# Substitutions in a minibinder against a pyrophosphokinase

The target is 2-amino-4-hydroxy-6-hydroxymethyldihydropteridine pyrophosphokinase from Gammaproteobacteria.

Target sequence: MTRCYIGLGSNLADPAGQLRSALDAMAEIAHTQLVESSPFYTSAPVGPGEQPDYVNAVAALDTDLSPEALLDALQSIENVHGRERTVRWGARTLDLDVLLFGNQTLETDRLSVPHPRIPERNFVLVPLADVAPDLVMPDGTPLRALLDQCPANRLHRL

Starting binder: MSEQERRLREFFEENKEEFREFAREMLKDLGTDEAVIEEILEKSLDVIIEKDPFHESDDDDQIFNRLLKQIEHNLDRYILEKRRQ

A model of the two together, with the target as the first chain:
């Protein structure tokens, strides 16, 4: 099995409930085991306009799925959760992102691994450190170095 | 052309201005040409048609979310390429 890390985010109707539902669904993915999940965090929205705060977490999975088969499974979970049409493009009911897939670096038409925004997002880096404190990125950069360099955004553990 | 592909193309055209606005917002600091935005949107549609599983029962919100996520992916790649210059 390959160790992978999934970012979870929601800022709509019961966001913590959306993340719990997503974690339950991830545990049922074929050929995959949910190993661990981080605490939930609230984070300030990024970008213009008025948006509710996000709830974020990271899940550690072990999987025998390919990266794109895992993406298909995650997208099926997102689809069940839908979206809120009254909030433009910056708010979906549930976002699930493949952050890392073993020690691979890959770029396909559908998927980039490592996820390109990891270094910019403390709401990803902090929960990722909860489940993988000694993580080294595929390029050799320690997770700790990314945390030290990451721009501050308001983040509170739930 | 399959019925599913025709529905997806029609949905894409009906919502294209919203996708343009999303792309403009993501690229606002790069000064990107509208022609580049159109290329990214069309490439994103092509990827969904060719490679993303799509079920006849998917509703319009599910289709929108799949398109938007693919558009975001292609925009992220474009931004990274521009930063490497």
């Amino acid at each position: 099995m390959t160790r992978c890390y999934i970012g979870l985010g929601s800022n709509l109707a019961d966001p913590a409930g959306q993340l719990r539902s997503a974690l339950d669904a991830m545990a049922e993915i074929a050929h995959t085991q949910l190993v661990e999940s981080s605490p939930f965090y609230t984070s300030a929205p990024v970008g213009p306009g008025e948006q509710p705060d996000y709830v974020n977490a990271v899940a550690a999975l072990d999987t025998d799925l390919s990266p794109e088969a895992l993406l298909d499974a995650l997208q099926s979970i997102e689809n069940v959760h839908g979206r809120e049409r009254t909030v433009r493009w910056g708010a979906r009911t549930l976002d699930l992102d493949v952050l890392l897939f073993g020690n691979q670096t890959l770029e396909t038409d559908r998927l980039s691994v490592p996820h390109p925004r990891i270094p910019e997002r403390n709401f990803v880096l902090v929960p990722l450190a909860d489940v993988a404190p000694d993580l080294v990125m595929p390029d050799g950069t320690p997770l700790r170095a990314l945390l030290d360099q990451c721009p501050a955004n308001r983040l509170h553990r739930l | 052309m399959s019925e599913q592909e025709r529905r997806l193309r029609e949905f894409f055209e009906e919502n294209k201005e919203e996708f343009r606005e999303f792309a403009r917002e993501m690229l606002k600091d790069l000064g990107t040409d509208e022609a580049v935005i159109e290329e990214i949107l069309e490439k994103s549609l092509d990827v969904i048609i060719e490679k993303d599983p799509f079920h006849e029962s998917d509703d319009d919100d599910q289709i929108f979310n799949r398109l938007l996520k693919q558009i975001e992916h292609n925009l992220d790649r474009y931004i990274l390429e521009k930063r490497r210059q």

All structures and binding effects here are computed, not measured.

## D76Y

Problem: Relative to the parent, the best binder so far, is D76Y a gain, a loss or neutral?

Solution: A predicted loss. In helix 3, D76 forms a salt bridge with target R117. Tyrosine instead hydrogen-bonds to target E120 and the P116 backbone, which apparently cannot replace the charge pairing.

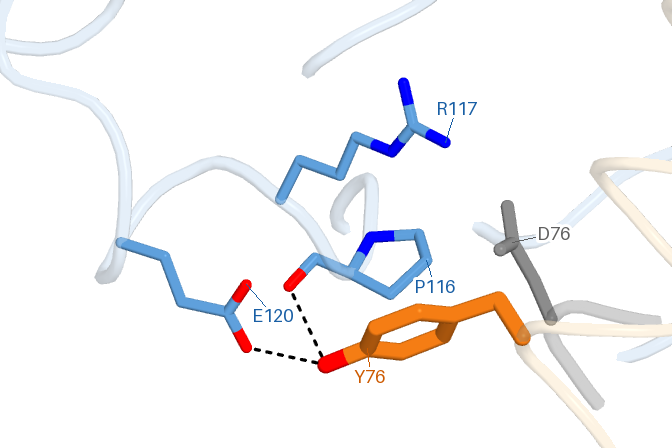
D76Y near target P116, R117 and E120, with the old side chain gray, the new one orange and target residues blue. Throughout, dashed lines are the polar contacts of just the one model drawn; some don't hold up in repeat predictions, and the text doesn't count them.

## E21L and V47L

Problem: Do E21L and V47L weaken binding?

Solution: Yes, in the prediction. Leucine 21 in helix 1 gives up glutamate's salt bridge to target R88 and its packing on W89. In helix 2, leucine 47 touches target D109 just as valine does, so position 21 is the likelier cause.

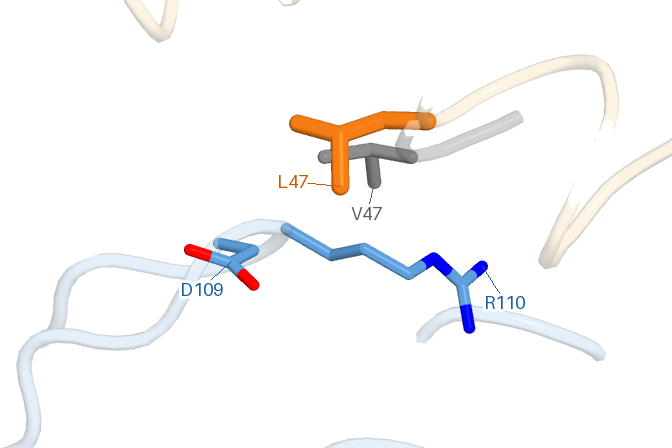
V47L near target D109 and R110.

## E25R, K69A, D76H and R77N

Problem: Is binding gained or reduced with E25R, K69A, D76H and R77N?

Solution: Greatly reduced in the model, which finds no reliable placement. In the parent, E25 rests on target P48 and W89, while K69 pairs with target E78 and D97, D76 with R117, and R77 with E107. Removing these charge pairs together may be too much.

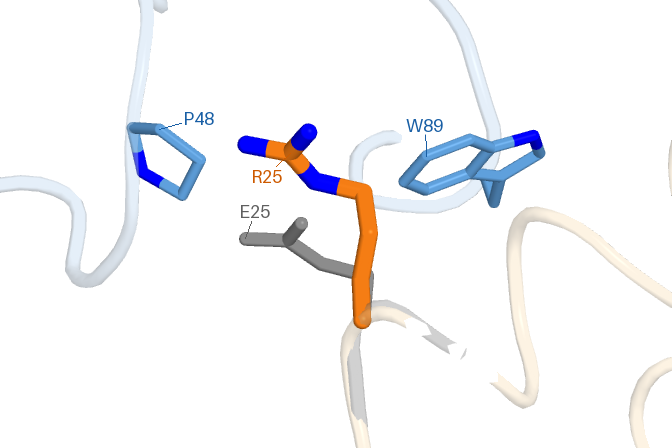
E25R laid onto the parent's pose, near target P48 and W89.

## E72I and R77N

Problem: What happens to binding when the binder carries E72I and R77N?

Solution: It is predicted to deteriorate sharply, leaving the docking uncertain. Neutral side chains cannot keep helix 3's salt bridges from E72 to target R92 and from R77 to target E107.

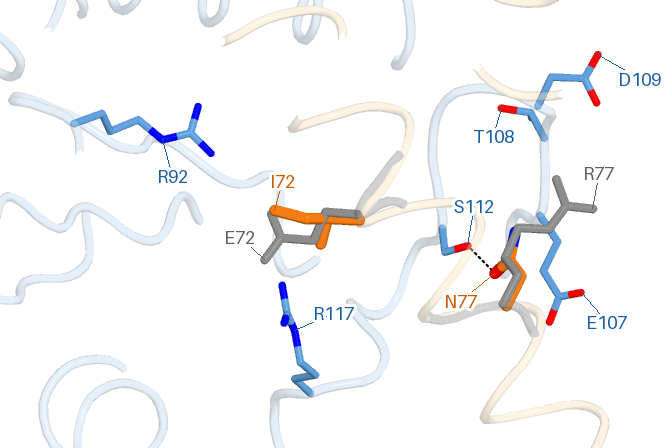
E72I and R77N near target R92, E107, T108 and S112.

## E18V and K69N

Problem: Do E18V and K69N undermine what the parent does well?

Solution: Yes, predicted binding falls. Valine 18 keeps helix 1 against target W89. Asparagine 69 hydrogen-bonds to target R92 but loses lysine's bonds to E78, D97 and the L96 backbone. That acidic patch probably needs a long, positive side chain.

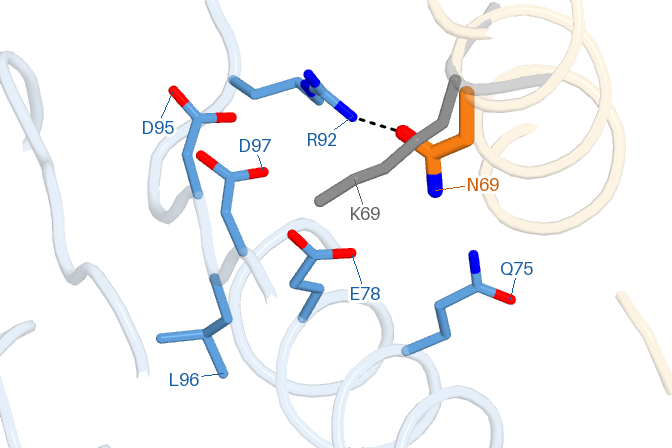
K69N near target E78, R92, L96 and D97.

## K51H

Problem: Is K51H worth making?

Solution: Not for binding, as little change is expected. Histidine keeps this helix 2 position against target R110 but drops the salt bridge to D109, which seems dispensable here. The parent stays.

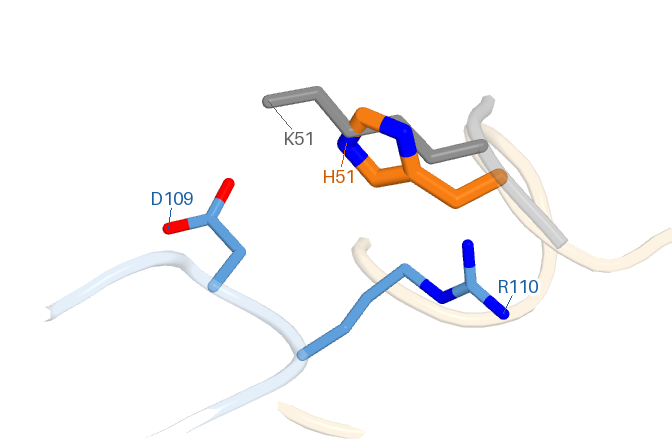
K51H near target D109 and R110.

## R77N

Problem: Is R77N alone a gain, a loss or neutral?

Solution: Roughly neutral in the prediction, so the parent stays. Asparagine trades arginine's bonds to target E107 and the T108 backbone for a hydrogen bond to S112. The earlier collapse with E72I therefore probably reflects E72I or the combination.

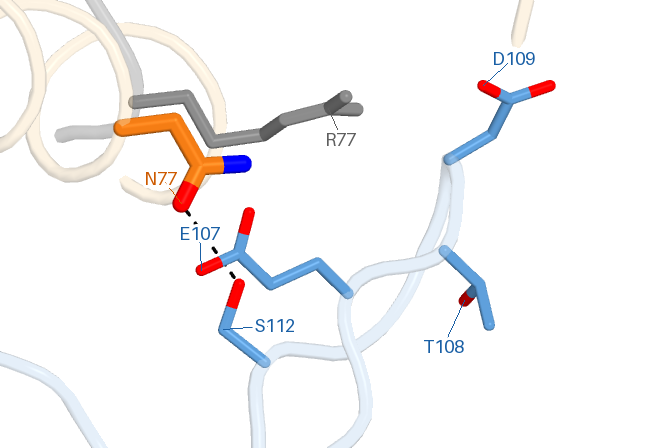
R77N near target E107, T108 and S112.

## R66Q and L80A

Problem: Do R66Q and L80A weaken binding?

Solution: No, they strengthen predicted binding, and this mutant becomes the parent. In helix 3, R66 only grazes target Q75 and N79, and glutamine holds no lasting contact. Alanine 80 touches target P116 as leucine does. Binder K69 gains a salt bridge to target D95 while K51 loses its bridge to D109, so the contacts leave the gain unexplained.

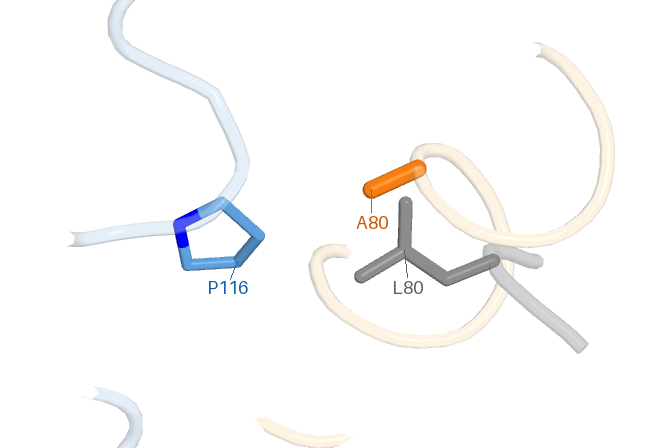
L80A near target P116.

## V47K

Problem: Is binding gained or reduced with V47K?

Solution: Reduced, the model predicts. Lysine keeps valine's packing on target D109 and adds a salt bridge to it. However, binder K69 loses target D95 and binder R77 loses target S112. The new pair may shift the binder at a cost elsewhere.

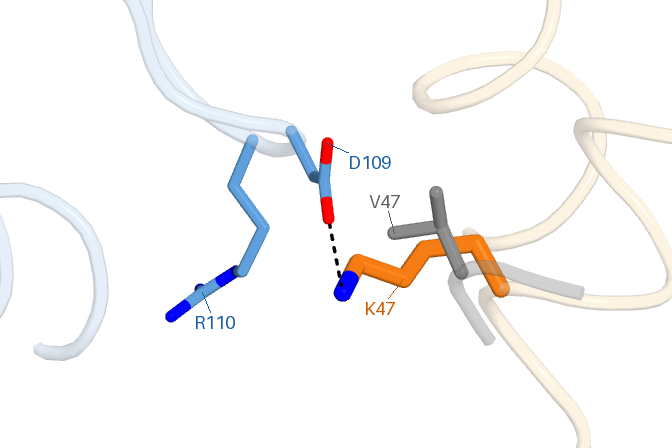
V47K near target D109 and R110.

## E21R and I79M

Problem: What happens to binding with E21R and I79M?

Solution: It is expected to deteriorate. Arginine 21 cannot pair with target R88 as glutamate does, and merely brushes W89. In helix 3, methionine 79 loses most of isoleucine's packing on target R117, and binder D76 loses its bridge to target R121. Either substitution could be responsible.

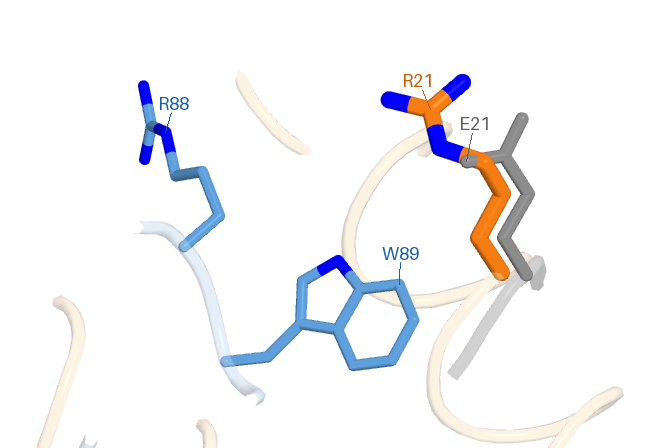
E21R near target R88 and W89.

## M26Q, N65L, L68F and D76G

Problem: Do M26Q, N65L, L68F and D76G undermine the parent?

Solution: Yes, computed binding drops. Glutamine 26 loses a faint contact with target R117. In helix 3, leucine 65 extends its packing from target R83 to G82 and R92, and phenylalanine 68 reaches R92 as well as W89. Glycine 76, however, forfeits salt bridges to target R117 and R121 and may loosen the helix, plausibly outweighing the added packing.

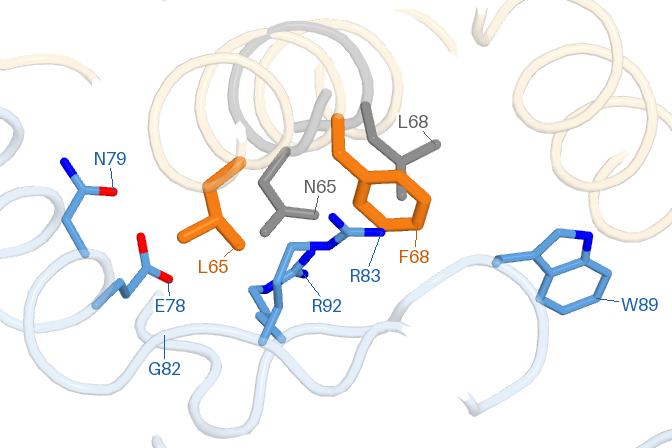
N65L and L68F near target G82, R83, W89 and R92.

## M26Q

Problem: Is M26Q worth making alone?

Solution: Probably, yes. A gain is predicted, and this mutant becomes the parent. Methionine, in helix 1, only skims target R117 and glutamine has no stable contact, so the contacts offer no explanation. The preceding loss seems to come from the other substitutions or the combination.

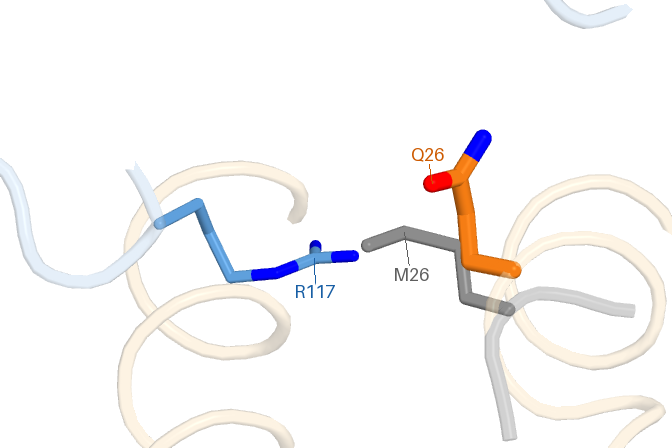
M26Q near target R117.

## E21K, L68Y, H73F and R83Y

Problem: Are E21K, L68Y, H73F and R83Y together a gain, a loss or neutral?

Solution: A predicted loss. Lysine 21 leaves target W89, while tyrosine 68 adds W89 to its contact with R92. Phenylalanine 73 still packs along target R110 to S112, but its ring cannot make histidine's hydrogen bond to the D109 backbone. Tyrosine 83 loses the salt bridge to target E120. The lost polar bonds may matter, though none is tested alone.

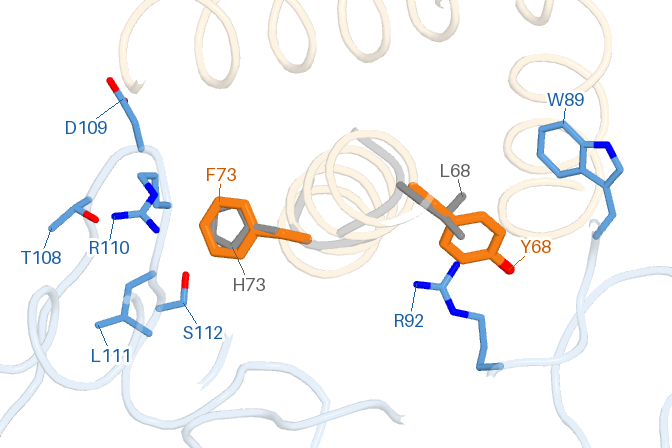
H73F and L68Y near target W89, R92 and D109 to S112.

## E25K, E50T, D58Y and N74Y

Problem: Do E25K, E50T, D58Y and N74Y weaken binding?

Solution: No, predicted binding improves, and this mutant becomes the parent. Lysine 25 gives up contact with target W89. Threonine 50 removes a negative charge near target D109, and binder K51 regains its salt bridge there. Tyrosine 58, in a loop, hydrogen-bonds to target Q75, where aspartate has no steady partner. Tyrosine 74 turns a marginal contact with D109 into a hydrogen bond. Less repulsion and longer reach may both help, but the credit cannot be divided.

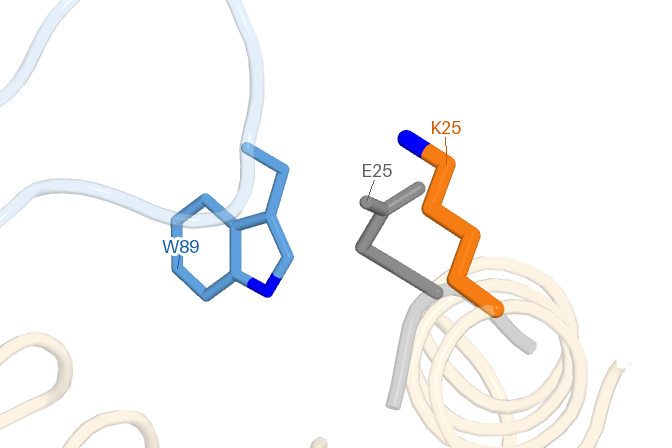
E25K near target W89.

## D61E and Q62S

Problem: Is binding gained or reduced with D61E and Q62S?

Solution: Reduced, by the prediction. Early in helix 3, glutamate 61 keeps aspartate's charge yet loses its salt bridge to target R85. Serine 62 loses glutamine's hydrogen bond to the target N79 backbone. Side-chain length seems to matter at one or both positions.

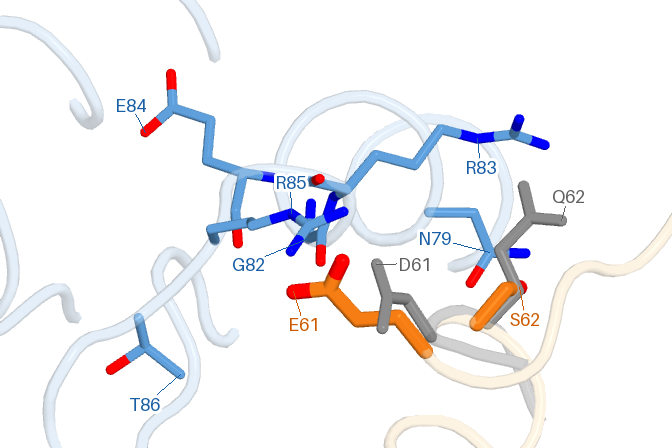
D61E and Q62S near target N79, G82, R85 and T86.

## K51R, Y58R, Q70E and D76R

Problem: What happens to binding with K51R, Y58R, Q70E and D76R?

Solution: It is predicted to fall steeply, with no dependable bound arrangement. In the parent, K51 pairs with target D109, Y58 bonds to target Q75, and Q70 bonds to the D109 backbone. Glutamate 70 would bring negative charge toward D109, and arginine 76 would face target R117 and R121. Repulsion is a plausible cause.

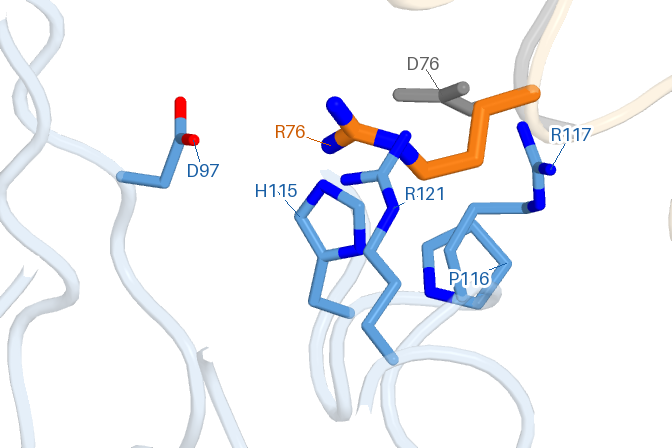
D76R laid onto the parent's pose, near target H115, R117 and R121.

## What the target wants

The best design carries E25K, M26Q, E50T, D58Y, R66Q, N74Y and L80A. It is predicted to bind far better than the start, with a confidently modelled interface.

Final binder: MSEQERRLREFFEENKEEFREFARKQLKDLGTDEAVIEEILEKSLDVIITKDPFHESYDDDQIFNQLLKQIEHYLDRYIAEKRRQ

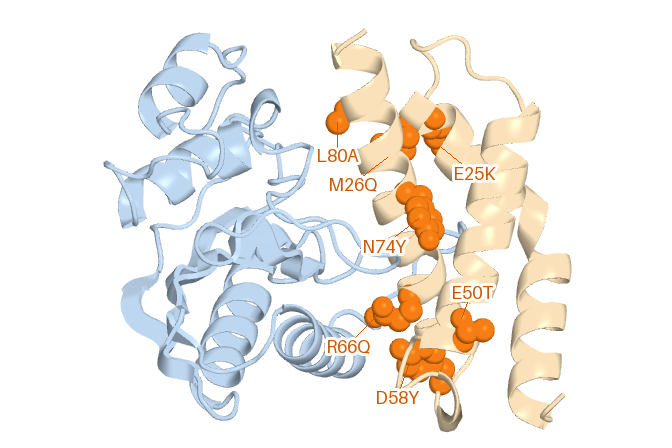
The final complex, with the target pale blue, the binder pale orange and side chains that differ from the start as orange spheres.

The predictions favor an interface carried by helix 3, with charges matched to the target: lysine 69 for E78 and D97, aspartate 76 for R117 and R121, and aspartate 61 for R85. They also favor keeping binder E72 and R83, although support for most of these positions comes from combined substitutions.

Hydrogen-bond donors suit the target's exposed backbone, with binder Q62 at N79 and binder Q70 and H73 at D109. The best design adds tyrosines at 58 and 74 to reach target Q75 and D109, and has neutral side chains at 26, 50 and 66. It keeps valine at 47 and isoleucine at 79 for packing, while alanine suffices at 80.

The predictions disfavor stripping helix 3 of its charge pairs, placing like charges face to face, or replacing binder E21 in the combinations tried. Extra packing or a new salt bridge is not enough to ensure a predicted gain when existing polar contacts are lost.